User: What chemical problem does this site on an archaeal HPt domain-containing protein pose for a minibinder?

Target: MSDEFIKVSTQEINEEIALIKKILESCNTDSDISKNSQDIEGHIHKIKGLAPMMGKPGIGEIAALNDTLLNHIMEGQNMEGILTILTESTVFMTNSMNGHEQNTNELKQKMETNYSKYLD

Starting binder: NKVYTEEQKAEIIRLLKRLKKAFADPSEEGEEEVPEAELILFDILRKASKEQAYIFLDLSYEVMTE

In silico complex, binder last:
Amino acid sequence: MSDEFIKVSTQEINEEIALIKKILESCNTDSDISKNSQDIEGHIHKIKGLAPMMGKPGIGEIAALNDTLLNHIMEGQNMEGILTILTESTVFMTNSMNGHEQNTNELKQKMETNYSKYLD
Amino acid sequence: NKVYTEEQKAEIIRLLKRLKKAFADPSEEGEEEVPEAELILFDILRKASKEQAYIFLDLSYEVMTE
């Protein structure tokens, strides 16, 4: 994988993460996630597809779960705790992009436990 | 502004599988094929409509994390 290509792709993912963080900073409640869900989902969906192509499938897995939850929220479902979950997800992604080992299974299991009827 | 045909999806999937294989075995042909496959895949994404890009990103996730 070329170093220039990795650098450009890393910048793109980090930009999407930063945009999500900016939206989350304006959110105080779970209903604020619902109001912003389409914008957040757009950024999450891009991370979902780009991260595996960069050799970062763990970020892709967390983003895919976020994307599924956000799609249900856009359909009108209410999800208690979603602001906290998305905040934890962006911290996970940020740390992983900075080279810090993260426990993907712990966060994945938390979402699967909390939102099992929306996740397969 | 159209969705992908089945032939176009099959080509995208083939390229993604080559990239996935290259990540699994970087010491072999993967080093040369990784730059080529990546360039073609990102060129496809760059030229994609909004609807096509959404589909491409789903295909990428599914193939690469399968």
């Amino acid at each position: 994988m070329s170093d220039e290509f990795i650098k450009v792709s890393t910048q793109e993912i980090n930009e999407e993460i930063a945009l999500i963080k900016k939206i989350l900073e304006s959110c105080n409640t779970d209903s604020d996630i619902s109001k912003n869900s389409q914008d957040i989902e757009g950024h999450i969906h891009k991370i979902k597809g780009l991260a595996p192509m960069m050799g970062k499938p763990g970020i892709g897995e967390i983003a895919a779960l976020n994307d599924t939850l956000l799609n249900h929220i856009m359909e009108g479902q209410n999800m208690e705790g979603i602001l906290t979950i998305l905040t934890e997800s962006t911290v996970f992604m940020t740390n992983s992009m900075n080279g810090h080992e993260q426990n993907t299974n712990e966060l994945k299991q938390k979402m699967e436990t909390n939102y099992s009827k929306y996740l397969d | 502004n159209k969705v992908y045909t089945e032939e176009q999806k099959a080509e995208i999937i083939r390229l993604l599988k080559r990239l996935k294989k290259a990540f699994a075995d970087p010491s072999e042909e993967g080093e040369e094929e990784v730059p080529e496959a990546e360039l073609i895949l990102f060129d496809i994404l760059r030229k994609a409509s909004k609807e096509q890009a959404y589909i491409f990103l789903d295909l990428s996730y599914e193939v690469m994390t399968e």

Advisor: The binder must cover a largely helical surface where exposed hydrophobic side chains and small glycines lie among charged groups, burying the greasy parts while leaving polar atoms with partners or water. All structures and binding effects discussed here are computed, not measured. Each mutant is compared with the parent sequence, meaning the best design up to that point.

User: What does S60T do in the binder's third helix?

Advisor: It is predicted to impair binding, so serine stays. Both side chains lie against target G49 and M53, but only serine hydrogen bonds to the G49 backbone. Threonine's extra methyl may keep its hydroxyl from lining up so close to the target helix.

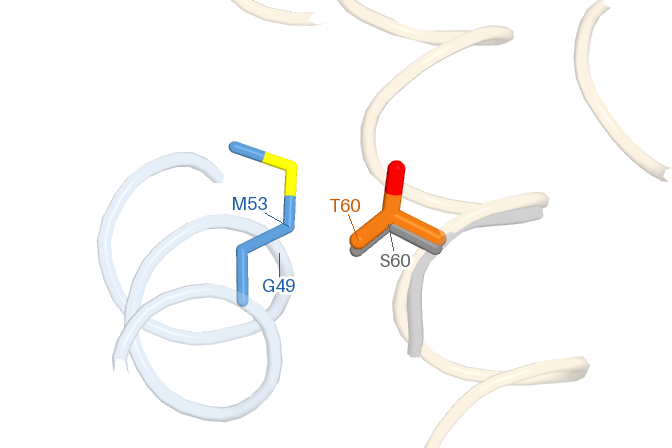
S60T beside target G49 and M53, with the old side chain gray, the new one orange and target residues blue. In every panel, a dashed line is a polar contact in that particular model; the text goes by what most predictions agree on, which may be fewer bonds.

User: And D58Y, on the same helix?

Advisor: Predicted binding is much weaker, and aspartate is retained. Binder D58 hydrogen bonds to target H45 and forms a salt bridge with K48, despite the nearby negative charge of target D67. The mutant cannot be placed reliably, so its contacts are unknown, but losing the charge pair and adding bulk are plausible costs.

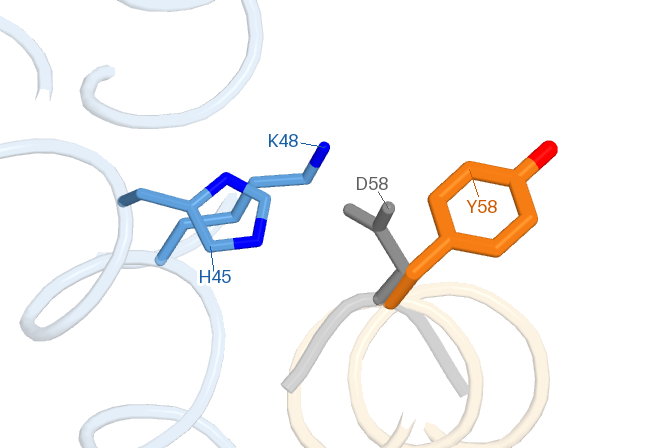
D58Y laid onto the parent's pose, with target H45 and K48.

User: How does F42L in the second helix fare?

Advisor: This replacement is predicted to improve binding and enters the parent sequence. Phenylalanine touches target F5, L50 and M53, whereas leucine meets F5 and V8. Binder E38 also gains a hydrogen bond to the target S2 backbone, and binder M64 reaches target M53. A smaller hydrophobic group may let the surrounding surfaces settle together.

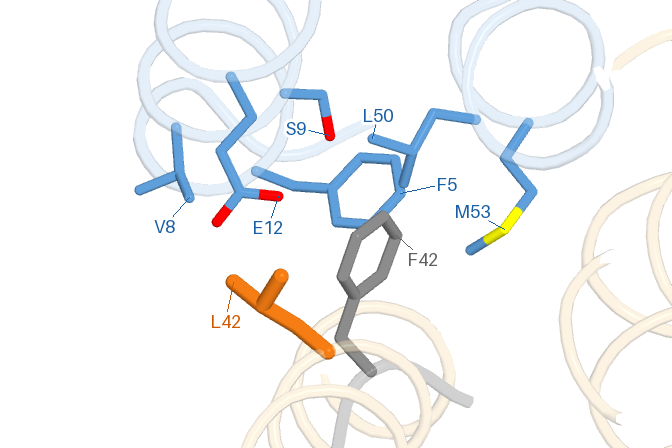
F42L with target F5, V8, L50 and M53.

User: What about F23M in the first helix?

Advisor: Predicted binding is about the same, so F23 remains. Methionine keeps the ring's contacts with target M1 and M53 but gives up M54 and G55, suggesting that those outer contacts contribute little.

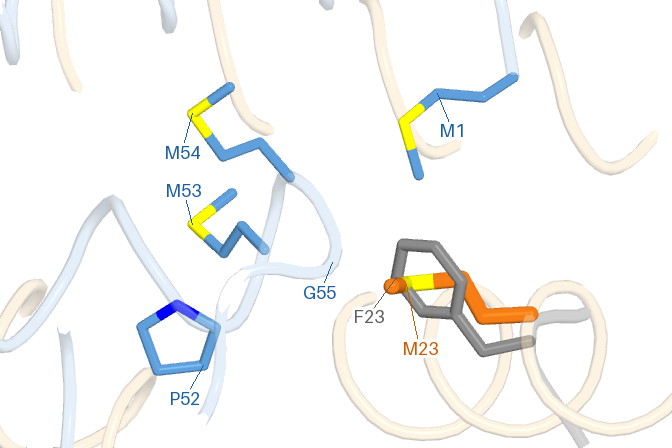
F23M near target M1, M53, M54 and G55.

User: What happens with Y61Q in the third helix?

Advisor: It is predicted to impair binding greatly and is dropped. Tyrosine spans target K48, G60 and A64, while glutamine reaches only K48, and binder T65 loses touch with target P52. Small glycine and alanine residues probably leave a shallow hollow that a broad ring fills better than a flexible amide.

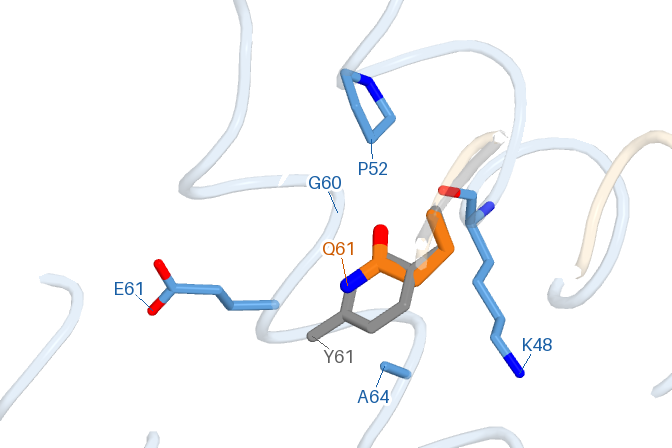
Y61Q facing target K48, G60 and A64.

User: And E38Y in the second helix?

Advisor: There is little change in predicted binding, and the parent sequence stands. Glutamate touches target M1 and F5 and hydrogen bonds to S2. Tyrosine instead rests against target F5, S9 and M53, hydrogen bonding to S9, while binder L42 loses target V8. The exchange appears roughly even.

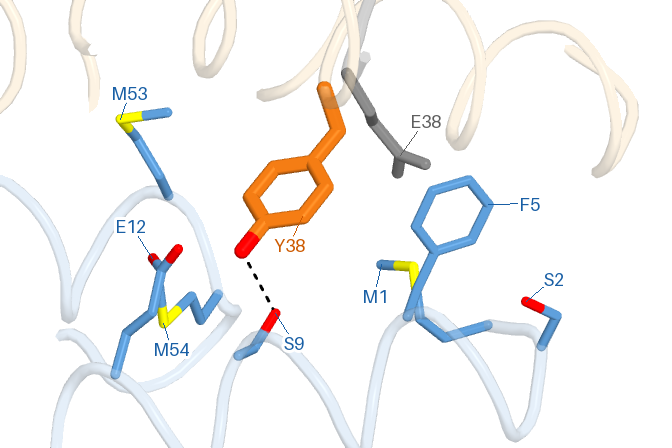
E38Y among target M1, S2, F5, S9 and M53.

User: What does Y61A do?

Advisor: Predicted binding is far weaker, so tyrosine stays. Like glutamine, alanine keeps target K48 but leaves G60 and A64. Target H45 also loses a hydrogen bond from binder Y54 and contact with binder L57. Since a polar chain and a small nonpolar one both fall short, the ring's size and shape likely matter.

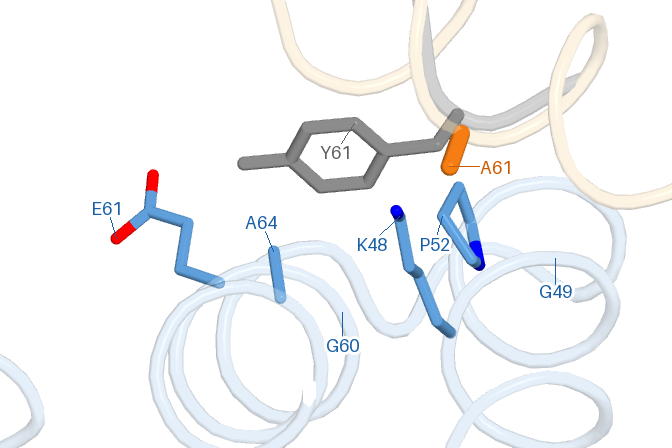
Y61A opposite target K48, G60 and A64.

User: How about E38G?

Advisor: Glycine is predicted to improve binding, and this mutant becomes the parent sequence. The hydrogen bonds to target S2 disappear, and glycine only grazes target F5 and M53. However, binder L19 and L39 now reach F5, and binder L45 takes over from L57 against target L50. Tyrosine also removes the charge without a gain, so the likelier benefit is room for neighbouring leucines to approach the target.

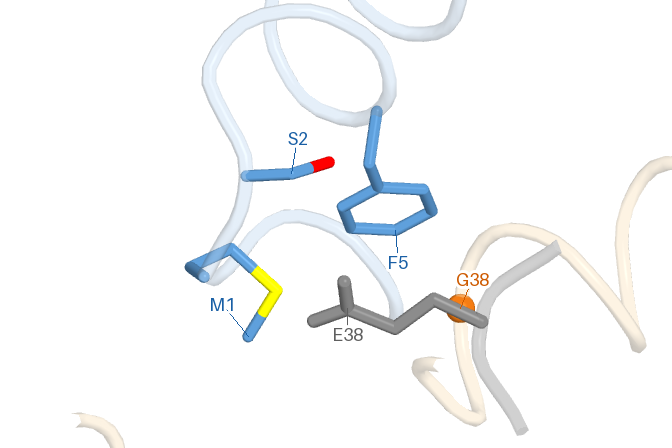
E38G with target M1, S2 and F5.

User: What is the effect of F23Q?

Advisor: Predicted binding hardly moves, and phenylalanine is kept. Glutamine still touches target M1 but trades the ring's packing against M53, M54 and G55 for a hydrogen bond to the M53 backbone. Accessible backbone at this helix end may explain why a polar group is tolerated.

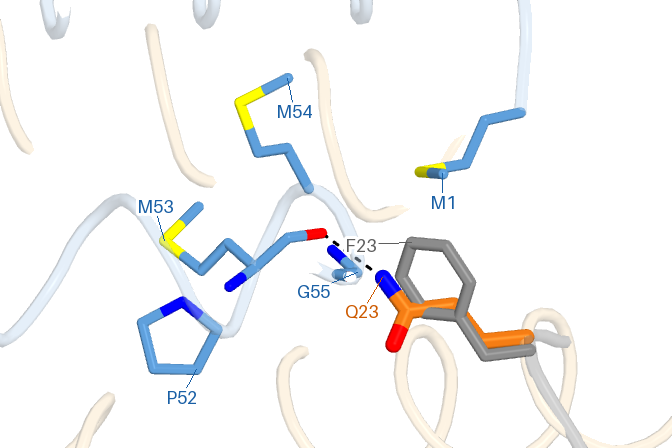
F23Q beside target M1, M53, M54 and G55.

User: And E36D in the second helix?

Advisor: It leaves predicted binding essentially unchanged and is not carried forward. The shorter acid loses target M1 but, like glutamate, hydrogen bonds to the side chain and backbone of target S2. Either length seems adequate for that loop.

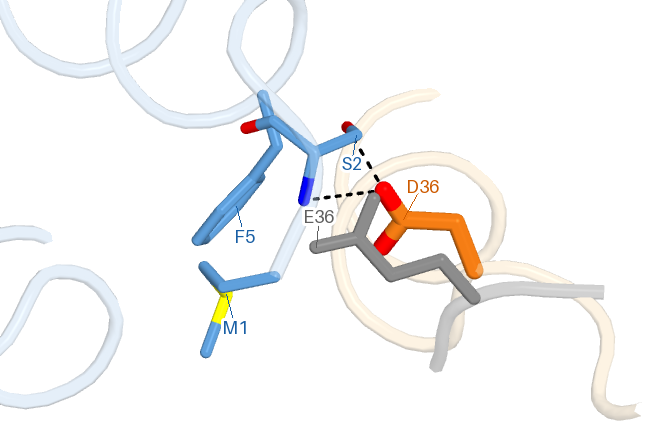
E36D near target M1 and S2.

User: What follows from Y54N in the third helix?

Advisor: The mutant is predicted to bind about as well as the parent sequence, which keeps Y54. Tyrosine contacts and hydrogen bonds to target E41 and H45, while asparagine does so only with H45. Some hydrophobic contacts shift elsewhere, but a polar partner for the histidine may be all this position needs.

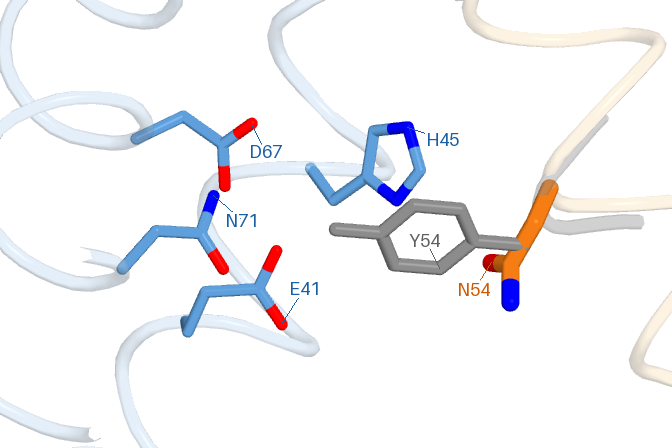
Y54N with target E41 and H45.

User: How does F56W on that helix compare?

Advisor: Predicted binding is weaker, so F56 stays. Tryptophan keeps target M53 and adds L50, but binder L45 loses L50, binder L19 loses target F5, and binder F23 loses target G55. Although binder V34 picks up F5, the larger ring seems to disturb more packing than it supplies.

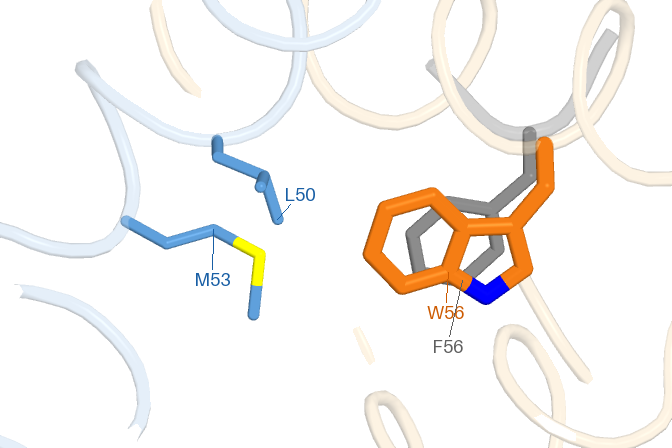
F56W against target L50 and M53.

User: What about L57V, next door?

Advisor: This replacement is predicted to impair binding severely, and leucine remains. Leucine lies across target H45, K46 and G49. Valine touches K48 in place of K46, binder Y54 loses a hydrogen bond to H45, and binder D58 is no longer near target D67. Valine is shorter and branches closer to the backbone, which may shift how the helix sits, though these modest changes do not fully explain so large an effect.

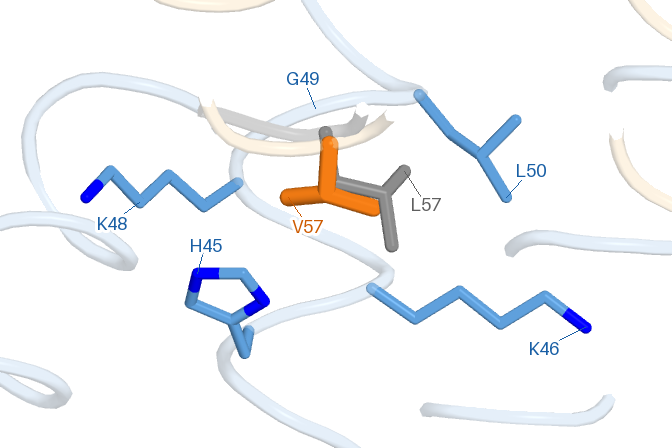
L57V over target H45, K46, K48 and G49.

User: And P35E, early in the second helix?

Advisor: Predicted binding is stronger, and E35 joins the parent sequence. Proline has no consistent target contact, whereas glutamate touches target D3 and E4 and hydrogen bonds to the backbone of E4 and F5. Binder V34 gains target F5, and binder L42 gains target M53. Free backbone NH groups at the start of a helix suit a carboxylate, so this capping probably outweighs repulsion from D3 and E4.

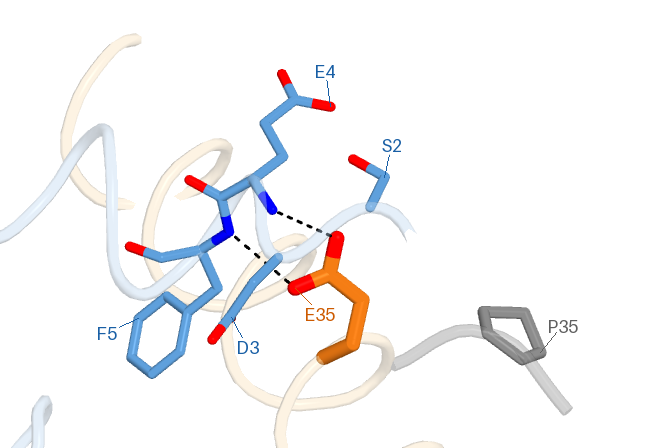
P35E with the old binder laid onto the new pose, beside target D3, E4 and F5.

User: What does F23Y do?

Advisor: No real change in binding is predicted, so F23 stays. Tyrosine preserves contact with target M53, M54 and G55 and adds hydrogen bonds to the M53 and G55 backbone. These may merely repay the cost of taking its hydroxyl out of water.

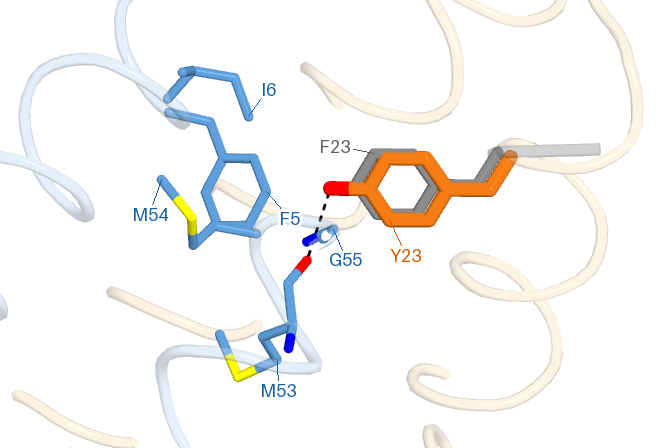
F23Y alongside target M53, M54 and G55.

User: How does L41Y in the second helix fare?

Advisor: It is predicted to impair binding and is set aside. Leucine touches only target M53, while tyrosine also reaches F5 and L50, and other contacts appear elsewhere. Yet binder L16 and L19 both lose M53, and L19 loses F5. The ring may wedge apart a well-fitted hydrophobic cluster.

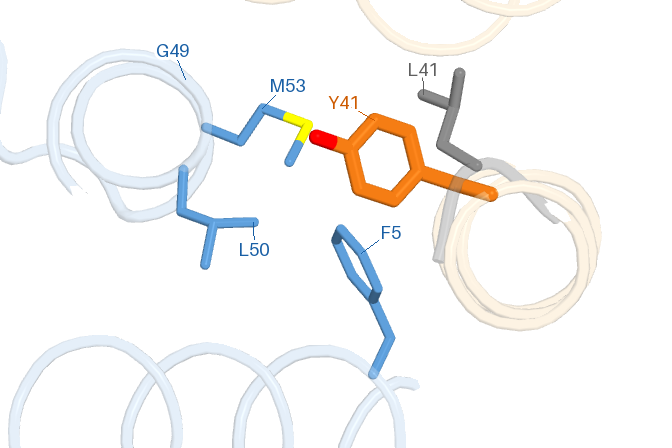
L41Y among target F5, L50 and M53.

User: And F56Y?

Advisor: Predicted binding is comparable, leaving the parent sequence as it is. Either ring rests on target M53, although with tyrosine binder L45 loses target L50. An added hydroxyl seems easier to accommodate here than tryptophan's second ring.

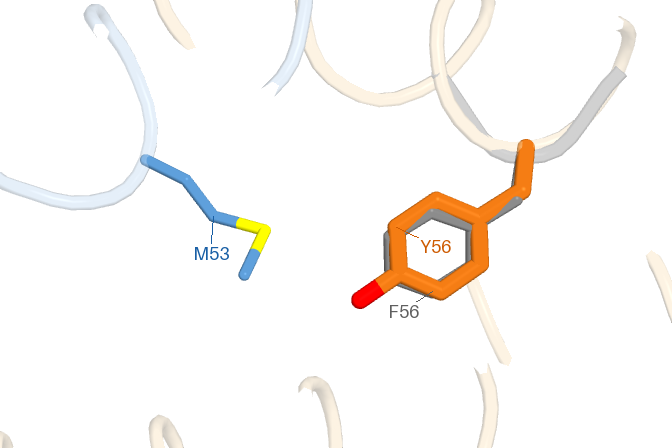
F56Y next to target M53.

User: Which design is best overall?

Advisor: It is P35E+E38G+F42L, with a confidently modelled interface and far stronger predicted binding than the starting binder.

Its sequence: NKVYTEEQKAEIIRLLKRLKKAFADPSEEGEEEVEEAGLILLDILRKASKEQAYIFLDLSYEVMTE

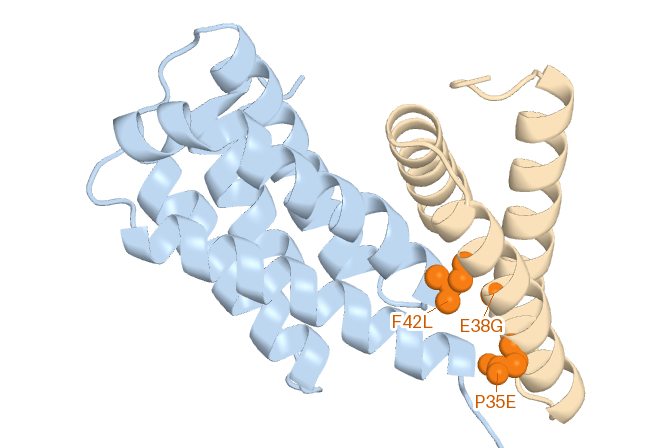
The whole final complex, with the target pale blue, the binder pale orange and the replacements P35E+E38G+F42L as orange spheres.

User: What does this target want from a binder?

Advisor: The predictions favor a closely fitted third helix. That means leucine at binder position 57 over target H45, K46 and G49, aspartate at 58 paired with target H45 and K48, serine at 60 bonded to the target G49 backbone, and an aromatic ring at 61 over target G60 and A64.

They also favor moderately sized hydrophobic groups around target F5 and M53, supplied by binder L16, L19, L41, L42 and F56. Glycine at binder position 38 appears to make room for this cluster, and glutamate at 35 meets the exposed backbone of target E4 and F5. Binder positions 23, 36 and 54 tolerate the replacements examined.

The changes to avoid, by these predictions, are extra bulk at binder positions 41 and 42, tryptophan at 56, branching near the backbone at 57 or 60, tyrosine in place of the acid at 58, and loss of the ring at 61.